# Nanobody interface with a BrnT family toxin

A phenylalanine on a helix of the target, a BrnT family toxin, stands out in this site: both the framework and CDR3 of the starting nanobody gather around its ring. All structures and binding effects described here are computed predictions, not experimental measurements.

Target sequence: MKIEFDEEKRQRTLADRGLDFADATLVFDGPKFTVLDDREDYGEERFLTLGYLGDRLVAIIWTPRGAARRVISMRKCIDRERRKFRRFVGRSG

Starting nanobody: ELQLVESGGGLVQAGGSLTVSCAASGFTIGDKPMGWSRQAPGKERELVAAIESGDNPFYADTVKGRFTISRDNAKNTLYLQMNSLKPEDTAMYYCAAIIIERDGGGSYFDIYWGQGTQVTVSG

Modelled complex:
Amino acid sequence: MKIEFDEEKRQRTLADRGLDFADATLVFDGPKFTVLDDREDYGEERFLTLGYLGDRLVAIIWTPRGAARRVISMRKCIDRERRKFRRFVGRSG
Amino acid sequence: ELQLVESGGGLVQAGGSLTVSCAASGFTIGDKPMGWSRQAPGKERELVAAIESGDNPFYADTVKGRFTISRDNAKNTLYLQMNSLKPEDTAMYYCAAIIIERDGGGSYFDIYWGQGTQVTVSG
């Protein structure tokens, strides 16, 4: 999977959250669920992908760029999200 | 009001077939991630089959080759076709959908569940 991102935002997210946008490919190429985020007009299609990076459940916001995915944000899921996701899949990962 | 209502459960002999349905109301299922989980007595709920936004299906190893998940957007309904049923498939089958919610400073997801439909496989 090809990805793009803003390098400055990648560095801030890595510093602030310990998550590297470059690792998004590990989530995209693994077990995941993707939902179209159509609740606002962003001027482009935006998607939320839920998946594991190691043992951490993460949420990635991205938009299509041809054959690539432009990563907009990456965060750990909050406790409520983790609980509901574990119940949905029946395991942590 | 978002609702998922399962139907089509029942008693079936081992080796038989059954289709369960999940009708959605209050939202359009469209290409939302949806799935079927099951819970047998004394066990934790487990994901059996799911279909993500690209209609790419997932199946648990225990049902692969026997179960088929599908949806009909015109009827706003998710299906699970179960073939070659075994007594081990006996469980309450629950439909679920993953929906994005926005509250405060960001987007997050929620999962809505139906009340379930019982499938009992004898023999």

Residues are numbered sequentially along each chain, not by an antibody scheme. That phenylalanine is target Phe88, contacted by binder Leu47, Ala96, Ile98, Ile111 and Trp113. The site also includes a strand running from Phe33 to Leu36, the charged loop after it, and the hydrophobic strand residues Leu48 and Leu50. Each round edits the incumbent, the best design so far, and is compared with it. Edits carry forward only when they yield a new incumbent.

## CDR3 across the target's loop, strands and helix

Round 1 makes I100M in CDR3. Predicted affinity is much higher, and this design becomes the incumbent. Methionine lies against the same target residues as isoleucine, Val35, Asp37, Arg39 and Leu48, though the backbone hydrogen bond to Arg39 goes. Nearby, binder Arg102 gains a hydrogen bond to the target's Arg39 backbone, binder Gly106 to target Arg75, and binder Ser107 to target Arg80. A flexible, unbranched side chain may let the whole loop settle better.

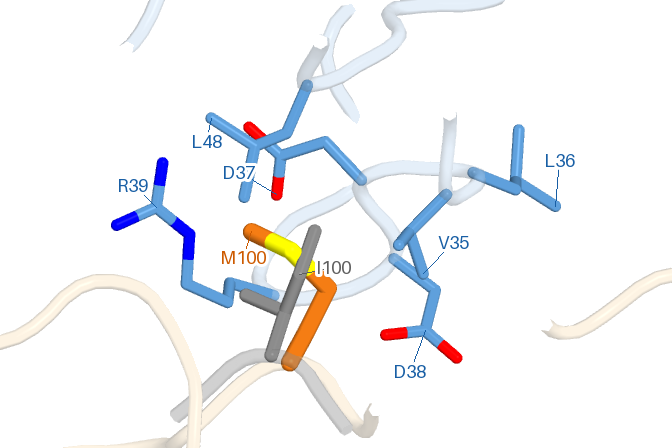
I100M beside target Val35, Asp37, Arg39 and Leu48, with the old side chain gray, the new one orange and target residues blue. Here and below, any dashes link polar atoms that lie close in one sampled model; only those that persist from model to model count as bonds in the text.

Round 2 combines R102T/S107N/F109I, and the modelled interaction gets much weaker. In the incumbent, Arg102 bonds to the backbone of target Asp38 and Arg39, Ser107 bonds to target Arg80, and Phe109 rests on target Leu48, Leu50 and Glu81. The variant cannot be placed reliably, and this round does not separate the effects of its edits.

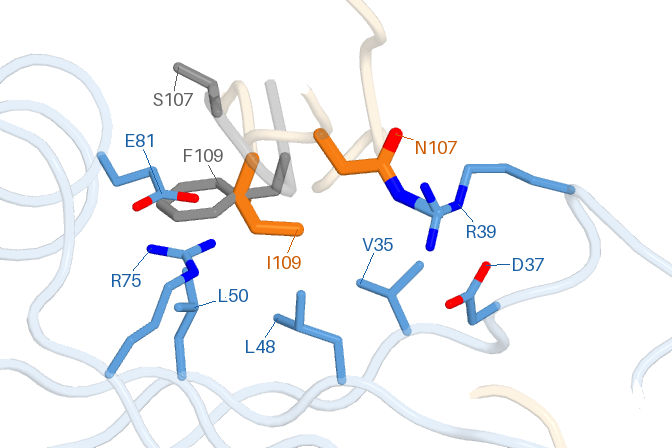
F109I and S107N with target Arg39, Leu48, Leu50, Arg75 and Glu81.

Round 3 takes S107N alone, which is expected to reduce affinity sharply. Asparagine turns toward target Arg39 and Arg75, giving up serine's contacts with Arg80 and Glu81 on the helix. Its neighbor, binder Tyr108, leaves target Leu48 and Ala59. On this background, the new hydrogen bonds apparently do not repay the rearrangement.

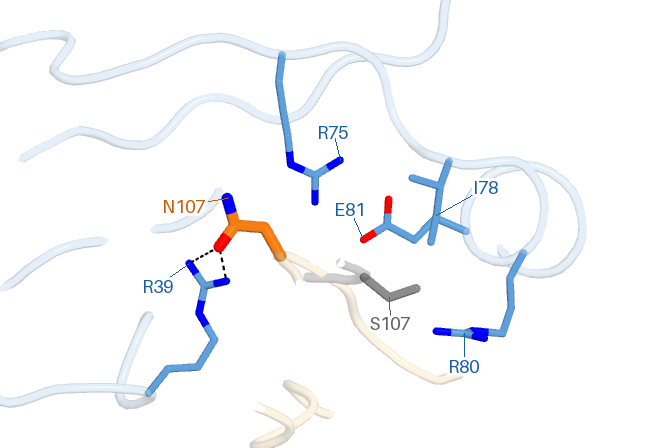
S107N among target Arg39, Arg75, Arg80 and Glu81.

With F109T in round 4, the nanobody is far less likely to bind, by the model. No dependable bound structure emerges. Threonine is small and partly polar, so it probably cannot cover target Leu48 and Leu50 as the aromatic ring does.

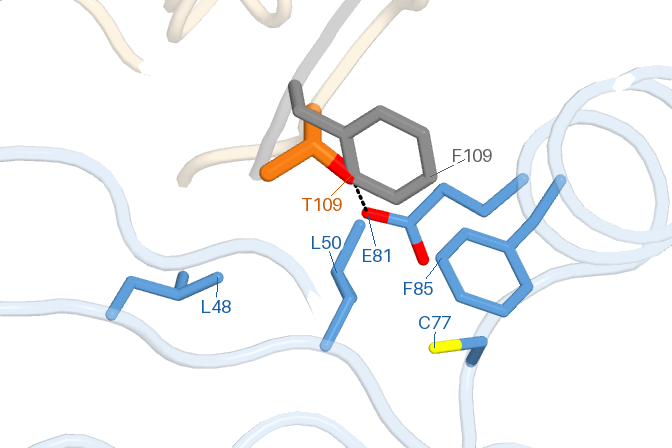
F109T facing target Leu48, Leu50, Glu81 and Phe85.

Round 5 tries F109V, and predicted affinity is much lower. The docking is again uncertain. Valine has roughly threonine's shape without the hydroxyl, which suggests that the trouble goes beyond polarity to lost size and reach.

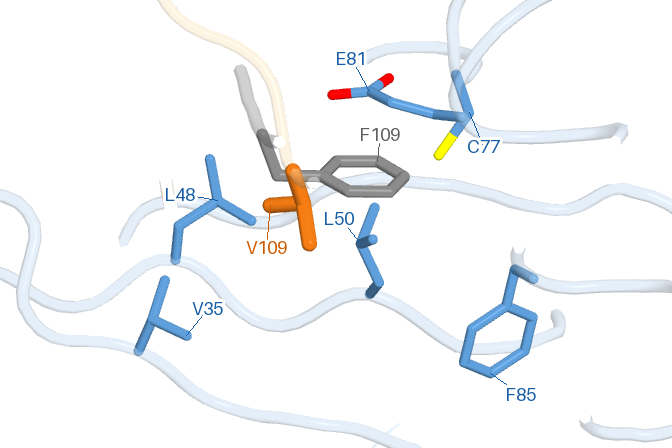
F109V with target Val35, Leu48, Leu50 and Phe85.

In round 6, R102D makes the modelled interaction much weaker. Arginine reaches the backbone of target Asp38 and Arg39, whereas aspartate holds no lasting contact. A short acid plausibly suits this loop poorly, since the target already has Asp37, Asp38 and Glu40 there. New salt bridges from binder Asp103 to target Arg80 and Lys84 do not rescue the design.

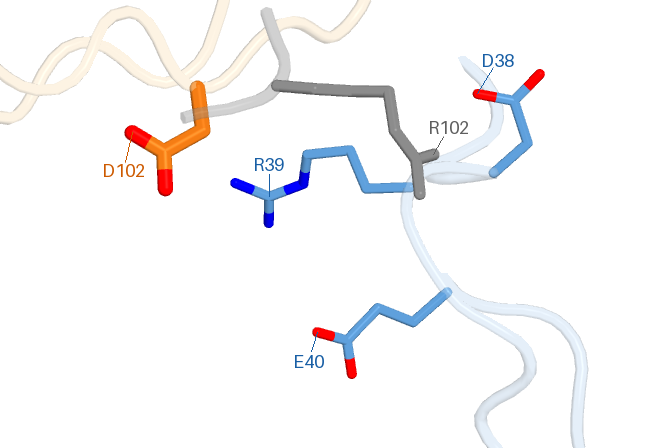
R102D next to target Asp38, Arg39 and Glu40.

Round 7 brings D110G, and predicted affinity is lower. Aspartate forms a salt bridge with Lys84 on the target helix, while glycine only grazes that residue. Losing the charge pair is the likely cost, perhaps along with a floppier CDR3.

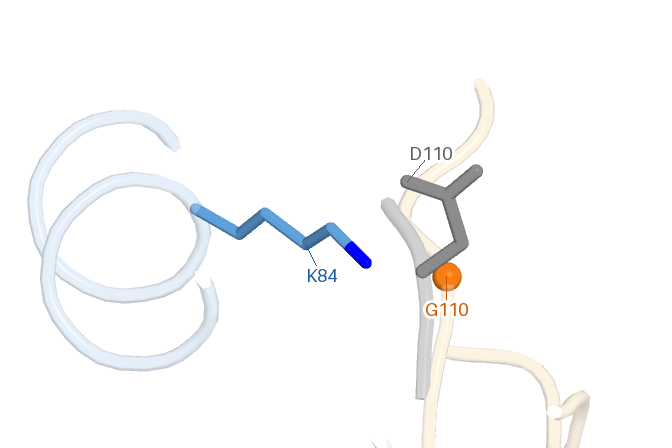
D110G opposite target Lys84.

D110K, in round 8, is expected to reduce affinity greatly. The lysine finds no stable partner, and binder Phe109 slips off target Leu48. The larger penalty than with glycine fits a simple reading: both edits remove the attraction to target Lys84, and lysine adds repulsion.

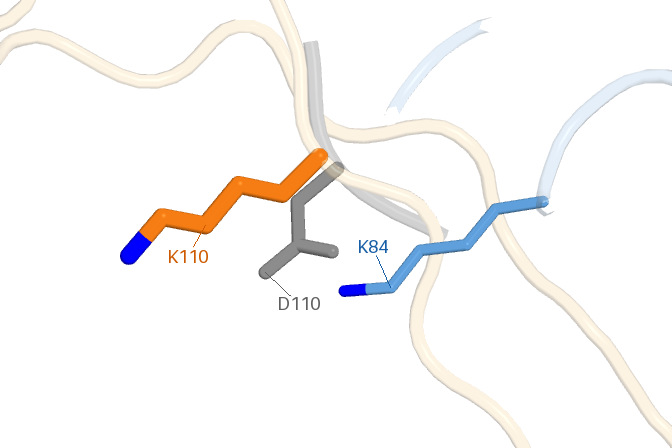
D110K opposite target Lys84.

Round 9 joins R102S/G106E/F109S, leaving a design that is much less likely to bind, by the model. Its position on the target is unresolved. The edits remove the arginine that holds the target loop, the glycine whose backbone bonds to target Arg75, and the ring over the target's leucines. Given rounds 4 and 5, losing the ring could be enough.

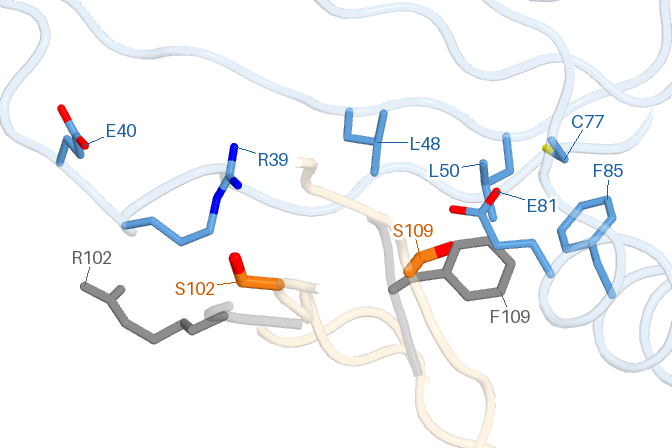
F109S and R102S with target Arg39, Glu40, Leu48, Leu50 and Phe85.

## The three CDRs around the target's Phe33 strand

Round 10 applies S53G/A96E/I111L across CDR2 and CDR3. Predicted affinity is far lower, with no trustworthy complex to inspect. Beforehand, Ser53 touches target Thr34, and both Ala96 and Ile111 lie against target Phe88. Forcing a charged glutamate against that ring is a plausible cause, although it is not tested alone.

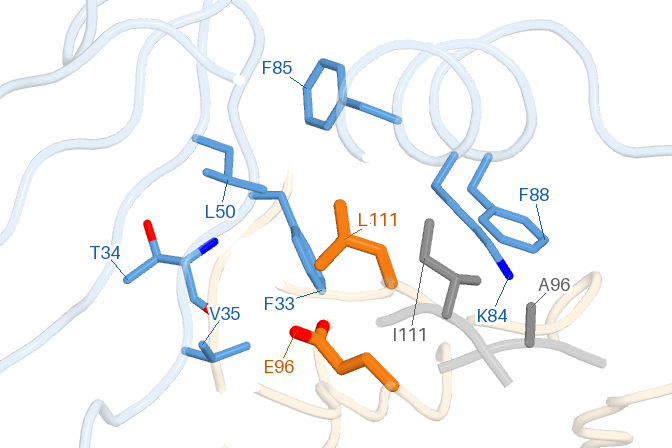
I111L and A96E near target Phe33, Lys84, Phe85 and Phe88.

Round 11 puts D31P into CDR1, and the modelled interaction gets much weaker. Aspartate only brushes target Thr34. Proline settles against target Leu36, and binder Lys32 gains a salt bridge to target Asp38, so the local contacts do not explain the result. The cost may lie in CDR3, where Gly106 and Ser107 lose their bonds to target Arg75 and Arg80.

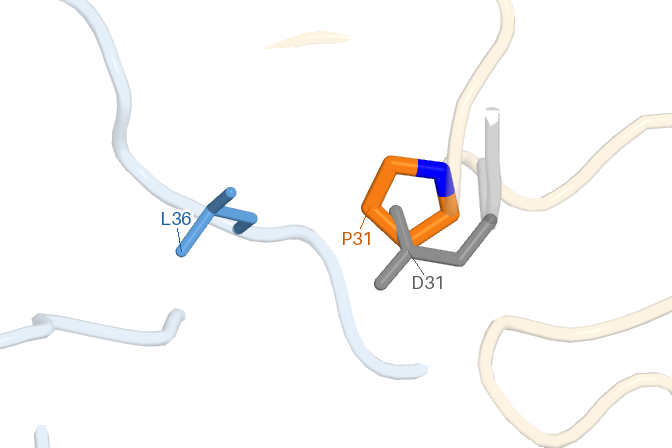
D31P beside target Leu36.

For E52Q/M100Y/S107Y in round 12, predicted affinity is much lower. Gln52 bonds to the backbone of target Lys32 and Thr34. Tyr100 keeps target Val35 and bonds to Asp38 but drops methionine's other contacts, while Tyr107 leaves the helix for target Arg39, Leu48 and Arg75. The nanobody shifts on the target, possibly to make room for the bulky rings.

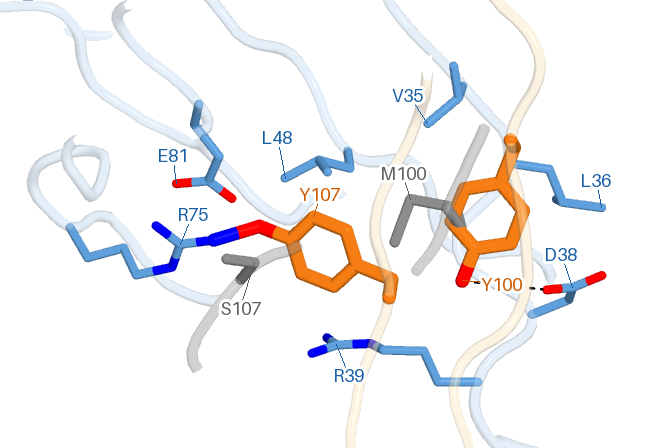
M100Y and S107Y with target Val35, Asp38, Arg39, Leu48 and Arg75.

Round 13 isolates F109I, which makes binding far less likely, by the model. As with valine, no clear binding geometry appears. Even a larger aliphatic residue fails to replace phenylalanine, so the patch at target Leu48 and Leu50 seems to need a flat ring, or to tolerate branching near the backbone poorly.

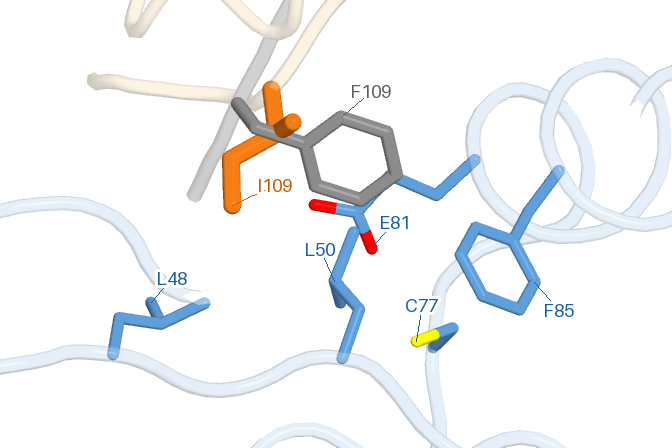
F109I facing target Leu48, Leu50, Glu81 and Phe85.

Round 14, M100I/E101D/G106K, is expected to reduce affinity substantially. Asp101 forms a salt bridge with target Arg39, which glutamate hardly touches. However, Lys106 loses glycine's backbone bond to target Arg75, and binder Ser107 lets go of target Arg80. Restoring isoleucine undoes round 1 and probably contributes to the loss.

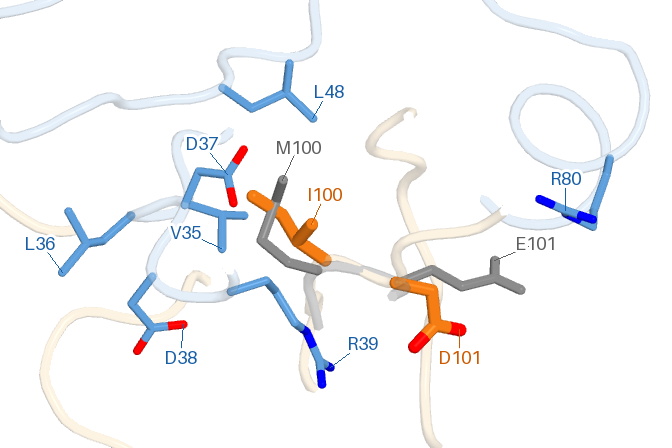
M100I and E101D with target Val35, Asp37, Arg39, Leu48 and Arg80.

## CDR2 and the other loops along the target's strands

Round 15 introduces G54F in CDR2. The modelled interaction gets stronger, and the edit joins I100M in the incumbent. Where glycine has no persistent contact, phenylalanine lies against target Thr34, Phe47 and Trp62, and burying this largely aromatic surface probably drives the gain. Binder Glu52 also picks up a bond to the target's Thr34 backbone, and binder Asp55 a salt bridge to target Lys32.

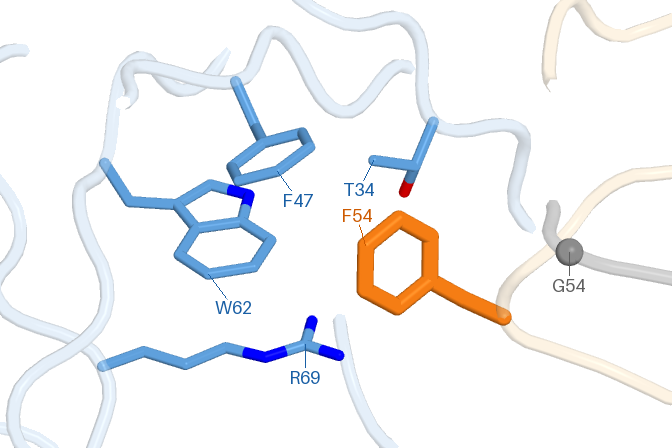
G54F with target Thr34, Phe47, Trp62 and Arg69, the old binder laid onto the new pose.

Round 16 makes S107N on this background, and predicted affinity is much lower. Serine's hydrogen bond to target Arg80 and its packing against Glu81 give way to glancing contacts with target Arg39, Arg75 and Glu81. Here asparagine appears to surrender an anchor without finding another.

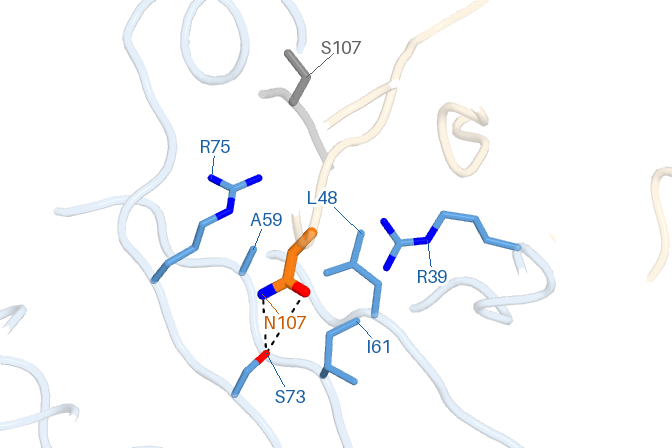
S107N near target Arg39, Ile61 and Arg75, with the old binder superposed on the new pose.

With E52Q/M100I/F109T in round 17, the modelled interaction gets far weaker. Gln52 bonds to the target backbone but loses the packing against target Phe33, while Ile100 keeps methionine's partners. Thr109 still touches target Leu48 and Leu50 and hydrogen-bonds to Glu81, but presumably buries less than the ring. Earlier rounds cast suspicion on both M100I and F109T, though their shares here are unknown.

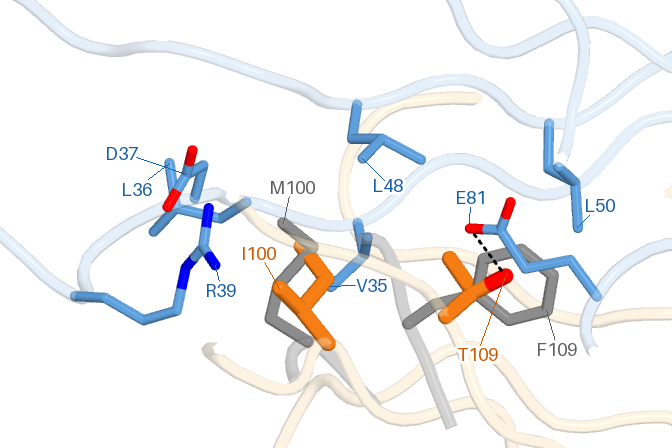
M100I and F109T with target Val35, Arg39, Leu48, Leu50 and Glu81.

Round 18 combines D31G/S53A/N-for-serine at 107, written D31G/S53A/S107N. Predicted affinity is higher, and all three edits enter the incumbent. Asp31 and Ser53 have little contact beforehand, whereas Gly31 and Ala53 form backbone-to-backbone hydrogen bonds with target Leu36 and Thr34, respectively, and Ala53 also meets target Phe47. Asn107 trades target Arg80 and Glu81 for bonds to Arg39 and Arg75 and contact with Ile61. Since S107N alone is twice unfavorable, the small residues may allow a closer approach to the strand that either accommodates asparagine or outweighs its cost. No single edit can be credited.

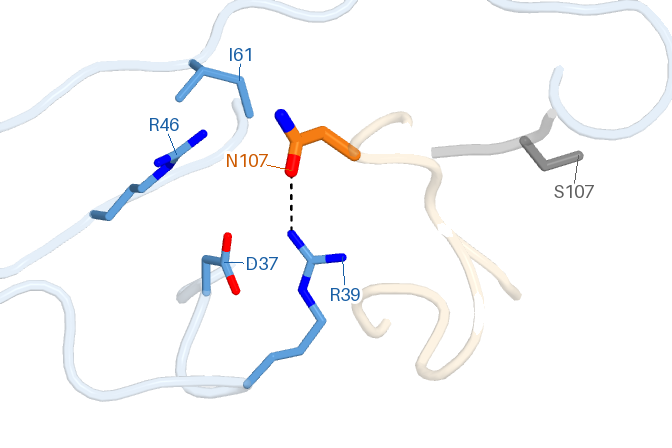
S107N with target Asp37, Arg39, Arg46 and Ile61, the old binder overlaid on the new pose.

## The whole interface

The best design overall is that of round 18, carrying D31G/S53A/G54F/I100M/S107N. Its predicted affinity is much higher than the starting nanobody's, and its interface is modelled with confidence.

Final nanobody: ELQLVESGGGLVQAGGSLTVSCAASGFTIGGKPMGWSRQAPGKERELVAAIEAFDNPFYADTVKGRFTISRDNAKNTLYLQMNSLKPEDTAMYYCAAIIMERDGGGNYFDIYWGQGTQVTVSG

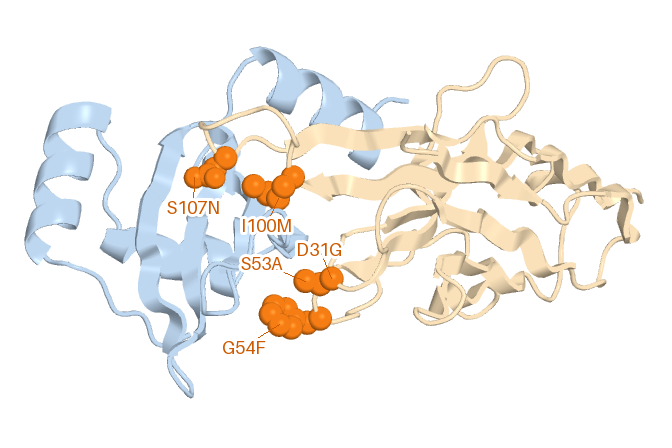
The final complex, with the target pale blue, the binder pale orange and side chains that differ from the start as orange spheres.

The predictions favor a binder with a hydrophobic CDR3 core: phenylalanine at 109 over target Leu50, and methionine rather than isoleucine at 100 against target Val35 and Leu48. Binder Leu47, Ala96, Ile98, Ile111 and Trp113 keep target Phe88 in nonpolar surroundings, and an aspartate at 110 pairs with target Lys84. In CDR2, the predictions favor an aromatic ring at 54 against target Phe47 and Trp62. Small residues at 31 and 53, with their backbones bonded to the target strand, are favored as a set with asparagine at 107.

By the same predictions, the edits to avoid are smaller, branched residues at 109, aspartate at 102, glycine or lysine at 110, proline at 31, and asparagine at 107 on its own.